A tryptophan, set in a strand among aromatic and charged neighbours, is the most distinctive residue of this site on a bacterial cupin domain-containing protein. The binder is a 68-residue minibinder, and each variant is built on the best design so far, called the current lead. No experiment stands behind the structures or binding outcomes given here; all are computed predictions.

Target sequence: MGCIIFRKTNHFTDKTQNIVIDTNNILWLQGQGNLEVMPLFEQTTLVKWTKNEKFISHKHWGGEEIYVLNGIFMDEYGKYPKGTWIRSPHLSQHFPYVEDETIIFVKTGHL

Starting binder: MKDREVKKLEGDYWIIISKKYKVKGLPLPFKDDDFVFALNLSEKEFEKIVKILEKEGIPYIVIKNNLN

Predicted complex (target, then binder):
Amino acid sequence: MGCIIFRKTNHFTDKTQNIVIDTNNILWLQGQGNLEVMPLFEQTTLVKWTKNEKFISHKHWGGEEIYVLNGIFMDEYGKYPKGTWIRSPHLSQHFPYVEDETIIFVKTGHL
Amino acid sequence: MKDREVKKLEGDYWIIISKKYKVKGLPLPFKDDDFVFALNLSEKEFEKIVKILEKEGIPYIVIKNNLN
């Protein structure tokens, strides 16, 4: 069972409001295709890939950083199991896909 | 891809902080771009870092990887 604790925010008051997110109990938002997304902070997002999902690639202005939290993230350059950190350079392009449910953390400089 | 970086990073706790907030004295093993990451944290180390961030009023994100 995966459990992701979302940040304890204090930008509303000096007293922080604890926000704990258990991804098993919280609704994911619909993203492109069948992807589900959970925006976190600024340009960071959790992305859930359903079994056999493929994403249409686009260039990453400012680069892309990915950490594989669960499953195996794949593209034409390799296969990246849980615990893999991937930094792709500015304007790089790839065609990502998964074979089983996979959850990644994504940070983009995309605009 | 020639400039792609790939690293195997282990640990149960990740703390993510925006670099636009000044953060001093944190024992963070990874420094890059717009974030600062803390990986391979014991629960004790995690609690220490969180206390500092909360004392300084710095927003942070915690990811606990329970899928070992």
């Amino acid at each position: 069972m995966g459990c992701i604790i979302f940040r304890k925010t204090n930008h509303f008051t000096d007293k922080t409001q604890n926000i704990v997110i258990d991804t098993n109990n919280i609704l994911w938002l619909q993203g492109q295709g069948n992807l589900e997304v959970m925006p976190l902070f600024e340009q960071t997002t959790l992305v859930k890939w359903t079994k056999n999902e493929k994403f249409i690639s686009h260039k990453h202005w400012g680069g892309e950083e990915i950490y594989v939290l669960n499953g195996i993230f794949m593209d034409e350059y390799g296969k990246y199991p849980k615990g893999t950190w991937i930094r792709s350079p500015h304007l790089s392009q790839h065609f990502p896909y998964v074979e089983d449910e996979t959850i990644i953390f994504v940070k983009t400089g995309h605009l | 891809m020639k400039d792609r970086e790939v690293k195997k990073l282990e640990g149960d706790y990740w703390i993510i902080i925006s670099k636009k907030y000044k953060v001093k004295g944190l024992p963070l093993p990874f420094k890059d771009d717009d974030f600062v990451f803390a990986l391979n944290l014991s629960e004790k180390e995690f609690e220490k870092i969180v206390k500092i961030l909360e004392k300084e009023g710095i927003p942070y994100i915690v990811i606990k990887n329970n899928l070992n």

R4L+N68W puts hydrophobic side chains in loops near the binder's two ends. The starting design has no reliably placed complex, so the partners of its Arg4 and Asn68 are unknown. The pair likely makes it a looser binder. The variant cannot be placed reliably either, leaving no contacts to explain the loss.

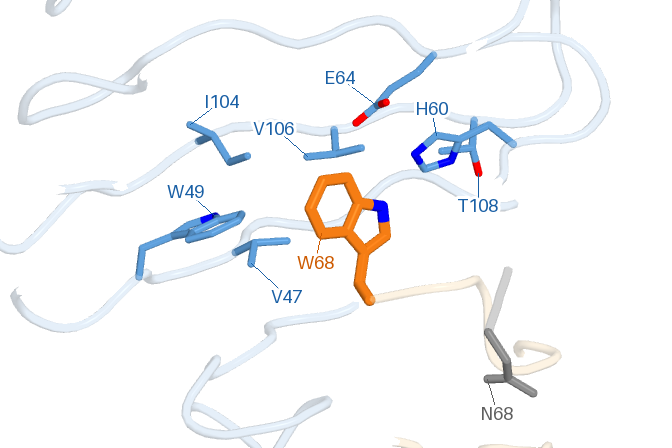
N68W near target Trp49, His60 and Glu64, with the old binder overlaid on the new pose, the old side chain gray, the new one orange and target residues blue. These views use one predicted model apiece and draw its polar contacts as dashes; the text counts only contacts that most of the models share.

V6N+K7E+F30R+I63M alters the binder's first strand at Val6 and Lys7, a loop at Phe30 and the third strand at Ile63, none with known partners. With these included, the binder is predicted to underperform the current lead. Its placement stays uncertain, and no single replacement can be blamed.

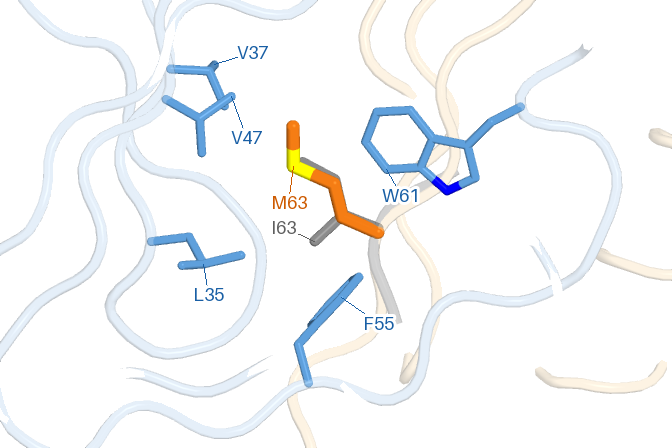
I63M near target Leu35, Val37 and Phe55, with the old binder overlaid on the new pose.

K7R changes binder Lys7 alone, its contacts still unknown. Swap it in and predicted binding ends up much like that of the current lead. No dependable pose emerges, though another long, positive side chain seems acceptable here.

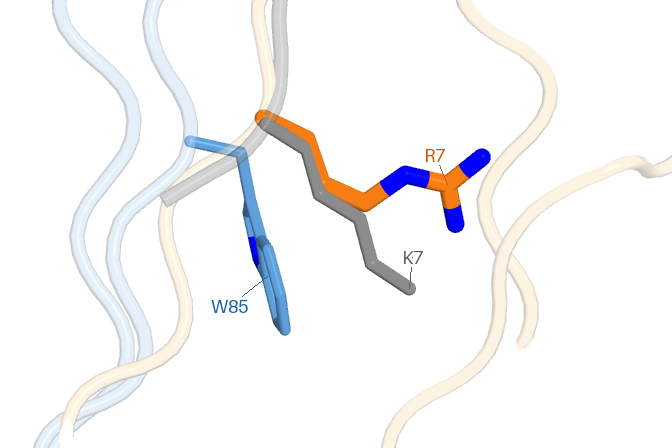
K7R beside target Trp85.

G57K+I61V adds a charge at the binder's loop residue Gly57 and shortens Ile61 in its third strand, again without known partners. The pair likely leaves binding neither tighter nor looser. The complex remains too uncertain to interpret.

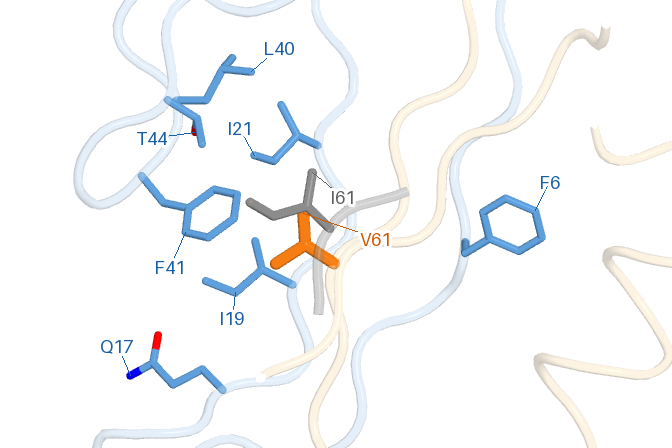
I61V among target Ile19, Ile21, Leu40 and Phe41.

L9D+D34S puts an acid at the binder's first-strand Leu9 and removes one at loop residue Asp34, neither with assignable contacts. As long as both are included, the binder is expected to trail the current lead. Without a trustworthy pose the cause is open, and the starting design stays.

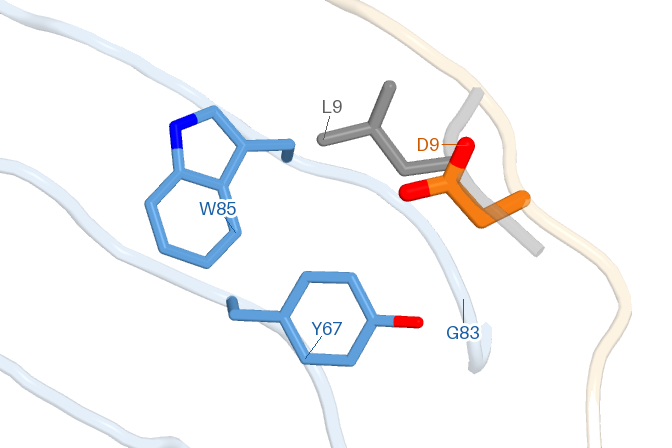
L9D near target Tyr67, Gly83 and Trp85.

D3E+W14L+F35Y+Y60F changes binder Asp3 and Phe35 in loops, Trp14 in the second strand and Tyr60 in the third, all without defined partners. Swap these in and the model gives a stronger binder, which becomes the current lead. An interface can now be read. Binder Leu14 rests on target Phe105, and binder Phe60 on target Thr9. Binder Tyr35 hydrogen-bonds to target Glu42 and lies against it and Lys107, while binder Glu3 grazes target Arg87 and Pro89. A smaller residue at 14 or the new hydroxyl at 35 may help the binder settle, but neither is tested alone.

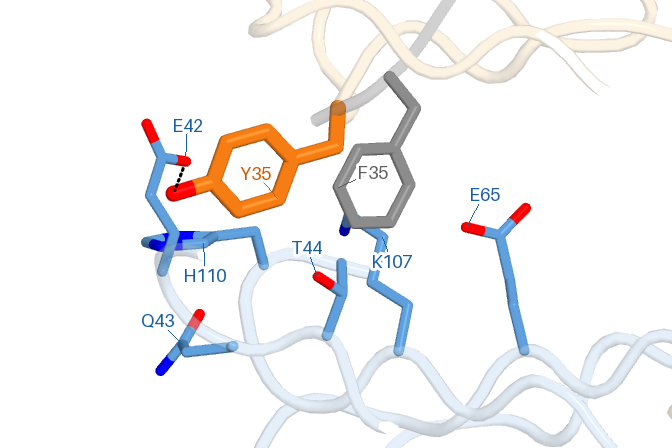
F35Y near target Glu42, Thr44 and Lys107.

N40G removes the side chain of binder Asn40, a loop residue that touches and hydrogen-bonds to target Tyr67. It likely makes a tighter binder than the current lead, and is carried forward. Gly40 only brushes that tyrosine, but the pose shifts so that binder Leu39 meets it and the backbone of binder Gly11 hydrogen-bonds to it. Binder Ser18 also reaches target Phe41, while binder Ile61 leaves target Phe6. Glycine's small size and flexibility plausibly let its neighbours seat better, outweighing the lost bond.

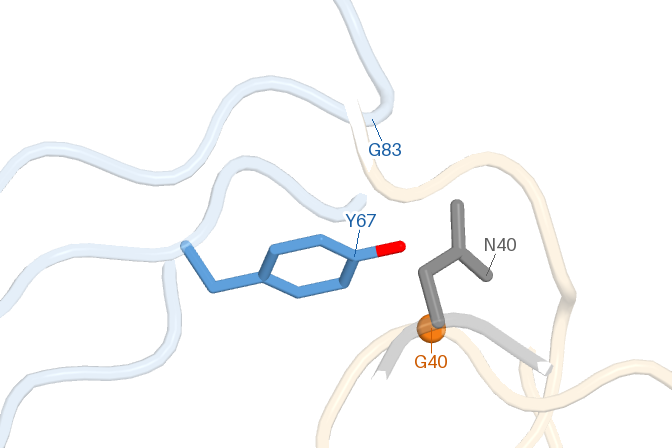
N40G near target Tyr67 and Gly83.

E54N neutralizes Glu54 in the binder's helix, which just skims target Asn18. With it included, predicted binding tracks the current lead closely, and it is not kept. Asn54 skims the same residue, as suits a peripheral position. Binder Ser18 loses target Phe41, and binder Tyr35 loses target Thr44 and Lys107, apparently at little cost.

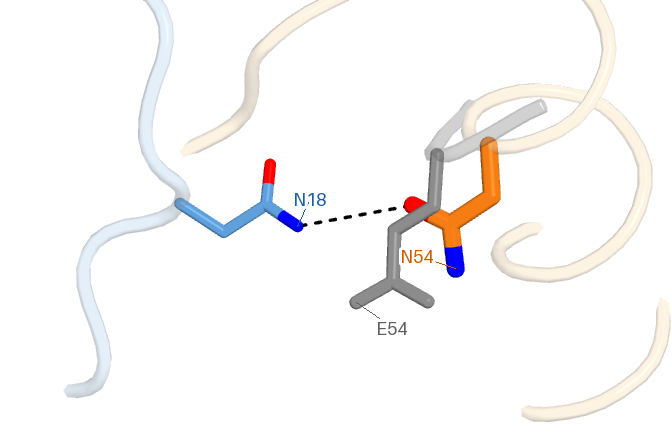
E54N beside target Asn18.

L67Y enlarges Leu67 in the binder's tail, which lies against target Thr23, Leu69, Asn70 and Ile103. Swap it in and the variant is modelled to bind about like the current lead, so leucine stays. In a shifted pose, the tyrosine keeps target Asn70 and Ile103, reaches Gly2 and Cys3, and bonds through its backbone to Lys82. Some packing disappears elsewhere, including binder Lys8 on target Gly83, so gains and losses may cancel.

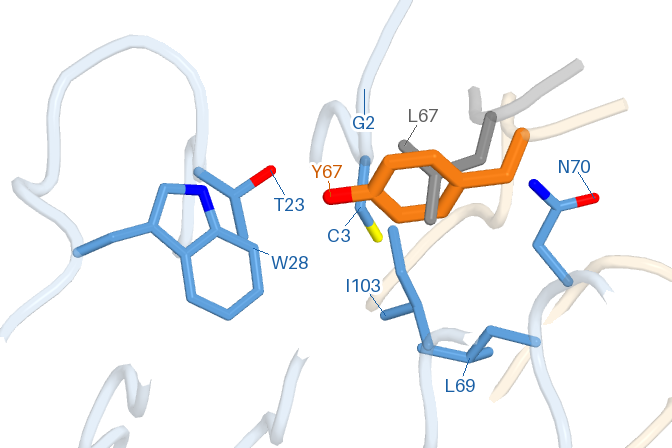
L67Y among target Gly2, Cys3, Asn70 and Ile103.

Y35F+G40N restores two starting loop residues. Binder Tyr35 currently sits against target Phe41, Thr44 and Lys107, and binder Gly40 brushes target Tyr67. The pair likely loosens binding and is dropped. The pose moves, and neither restored residue holds a lasting contact. Binder Gly11 loses its bond to target Tyr67, and binder Phe37 leaves target Lys107. This fits the earlier benefit of glycine, though the hydroxyl's share cannot be separated.

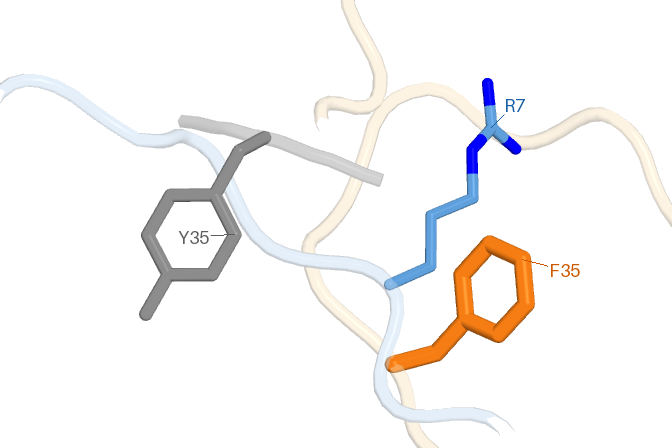
Y35F with target Arg7, the old binder overlaid on the new pose.

R4H+K7F replaces two positive binder residues. Arg4 forms a salt bridge with target Asp75, hydrogen-bonds to Tyr80 and His94, and lies against Tyr77 and Ile86. Binder Lys7 pairs backbones with target Trp85 and rests against it. With both replacements included, the binder is predicted to underperform the current lead. His4 keeps the packing and hydrogen-bonds to target Asp75, Ser88 and His94, but the salt bridge is gone. Binder Phe7 retains the lysine's contacts, although binder Glu5 slips off the tryptophan. A shorter, mostly neutral histidine probably suits the aspartate less well, but Phe7 may also contribute.

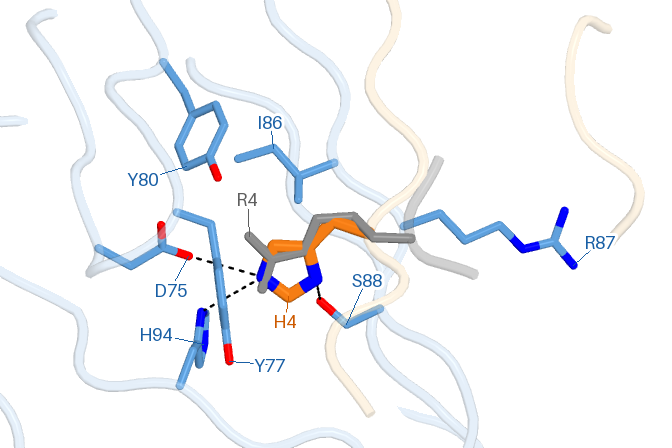
R4H among target Asp75, Tyr77, Ser88 and His94.

K7I+E54D changes binder Lys7, on target Trp85, and binder Glu54, at the edge of target Asn18. Swap these in and the computed result is a weaker binder. Ile7 keeps the backbone pairing but no longer lies on the tryptophan. Binder Glu5 loses that packing too, and binder Leu9 its backbone bond to target Tyr67. A new salt bridge from binder Asp54 to target Lys8 does not make up the difference. Short, branched isoleucine may lack the reach to cover the indole ring.

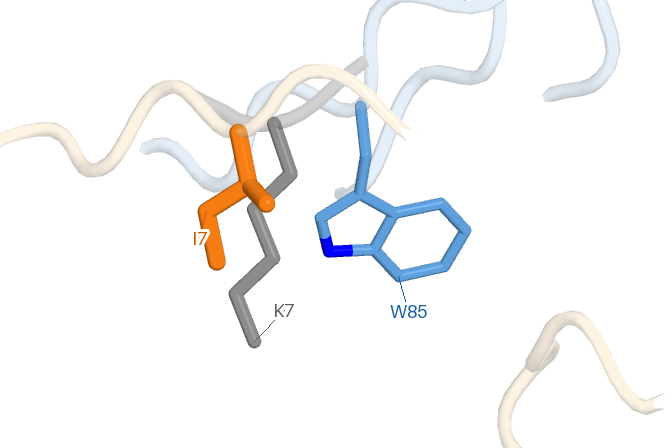
K7I beside target Trp85.

Y21F+L39P alters two binder loop residues: Tyr21, which grazes target Asp14, and Leu39, which contacts target Tyr67, Trp85 and Phe105. The pair likely makes a tighter binder and gives the new current lead. Binder Phe21 has no persistent partner. Binder Pro39 keeps target Tyr67 and Trp85, and binder Phe37 now reaches that tryptophan too, though some packing is lost elsewhere. Proline may stiffen the loop in a useful shape.

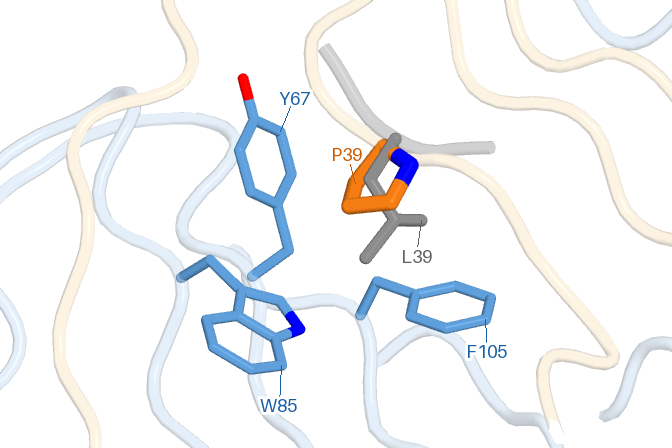
L39P against target Tyr67, Trp85 and Phe105.

F21Y+F30V replaces two binder loop phenylalanines, neither in regular contact with the target. As long as both replacements are included, the binder is expected to outbind the current lead, and both are kept. Tyr21 again grazes target Asp14, while Val30 settles on target Trp85 as binder Pro39 leaves it. Binder Ile16 gains target Thr44, and the backbone of binder Lys31 bonds to target Arg87, although binder Asp32 nears the like-charged target Glu65. Since position 21 has changed both ways in improved variants, Val30 here and Pro39 before are the likelier causes, though neither is isolated.

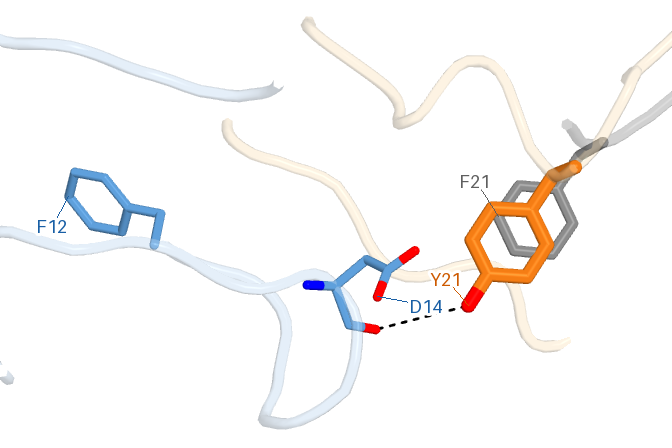
F21Y near target Phe12 and Asp14.

L9I+K20I changes binder Leu9, which rests on target Trp85 and bonds through its backbone to Tyr67 and Gly83, and binder Lys20, a loop residue salt-bridged to target Asp14. The pair likely makes a far looser binder than the current lead. Ile9 keeps the leucine's contacts, but Ile20 holds none. The pose shifts, separating binder Gly11, Ile16 and Lys19 from target Tyr67, Leu40 and Glu42 respectively, while new contacts form elsewhere. The lost salt bridge is a plausible cause, though branching at position 9 could also disturb the fit.

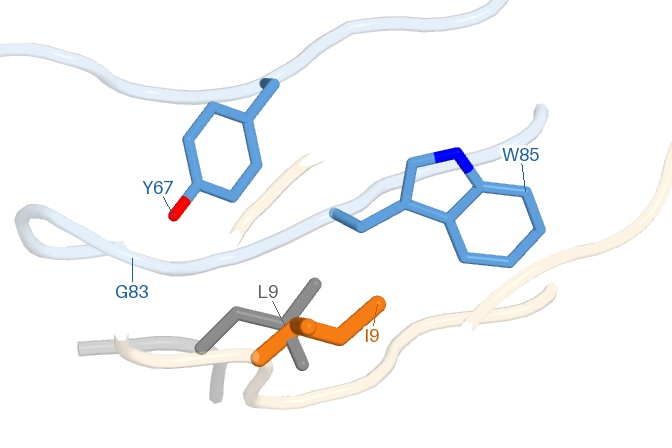
L9I near target Tyr67, Gly83 and Trp85.

K7I+F60Y changes binder Lys7, on target Trp85, and binder Phe60, which touches target Asn18 and bonds through its backbone to Asn18 and Ile19. Swap these in and the binder ends up much weaker in the prediction. Ile7 again loses the tryptophan packing, and Tyr60 still touches the asparagine but forfeits its backbone bonds. Binder Glu5 and Leu9 suffer the same losses as in the earlier K7I variant, which points to isoleucine. The added hydroxyl may compound this by unseating the third strand.

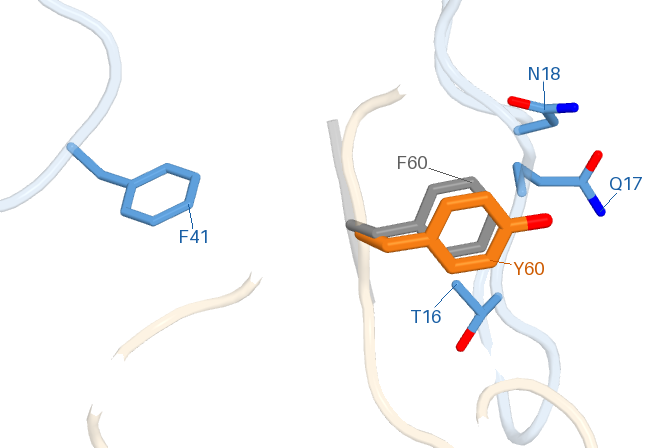
F60Y near target Thr16, Gln17, Asn18 and Phe41.

The best design overall carries D3E+W14L+F30V+F35Y+L39P+N40G+Y60F. It is predicted to bind far better than the start, with a confidently modelled interface.

Final binder: MKEREVKKLEGDYLIIISKKYKVKGLPLPVKDDDYVFAPGLSEKEFEKIVKILEKEGIPFIVIKNNLN

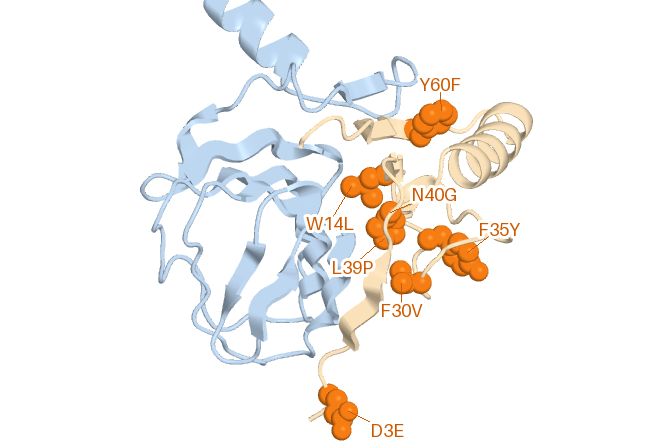
The final complex, with the target pale blue, the binder pale orange and side chains that differ from the start as orange spheres.

The predictions favor a binder that pairs backbones with two stretches of this target: binder residues 5, 7 and 9 with target Arg87, Trp85 and Gly83, and binder residues 60, 62 and 64 with target Ile19, Ile21 and Thr23. Nonpolar packing supports both. Binder Leu9, Val30 and Phe37 cover target Trp85, helped by a long side chain such as lysine at position 7. Binder Leu14 and Ile16 meet target Phe105, and binder Ile61 and Ile63 meet target Ile21.

Around these, the models favor complementary charges: binder Arg4 for target Asp75, Lys20 for target Asp14, Glu5 for target Arg87, and Asp32 and Asp34 for target Lys107. Near target Tyr67 they prefer glycine at binder position 40 and probably proline at 39, while Tyr35 and Phe60 have support only from combined replacements. Binder positions 54 and 67 tolerate some change. The choices to avoid are asparagine at 40 and, judging from combined variants, isoleucine at 7, tyrosine at 60, and loss of the positive charge at 4 or 20.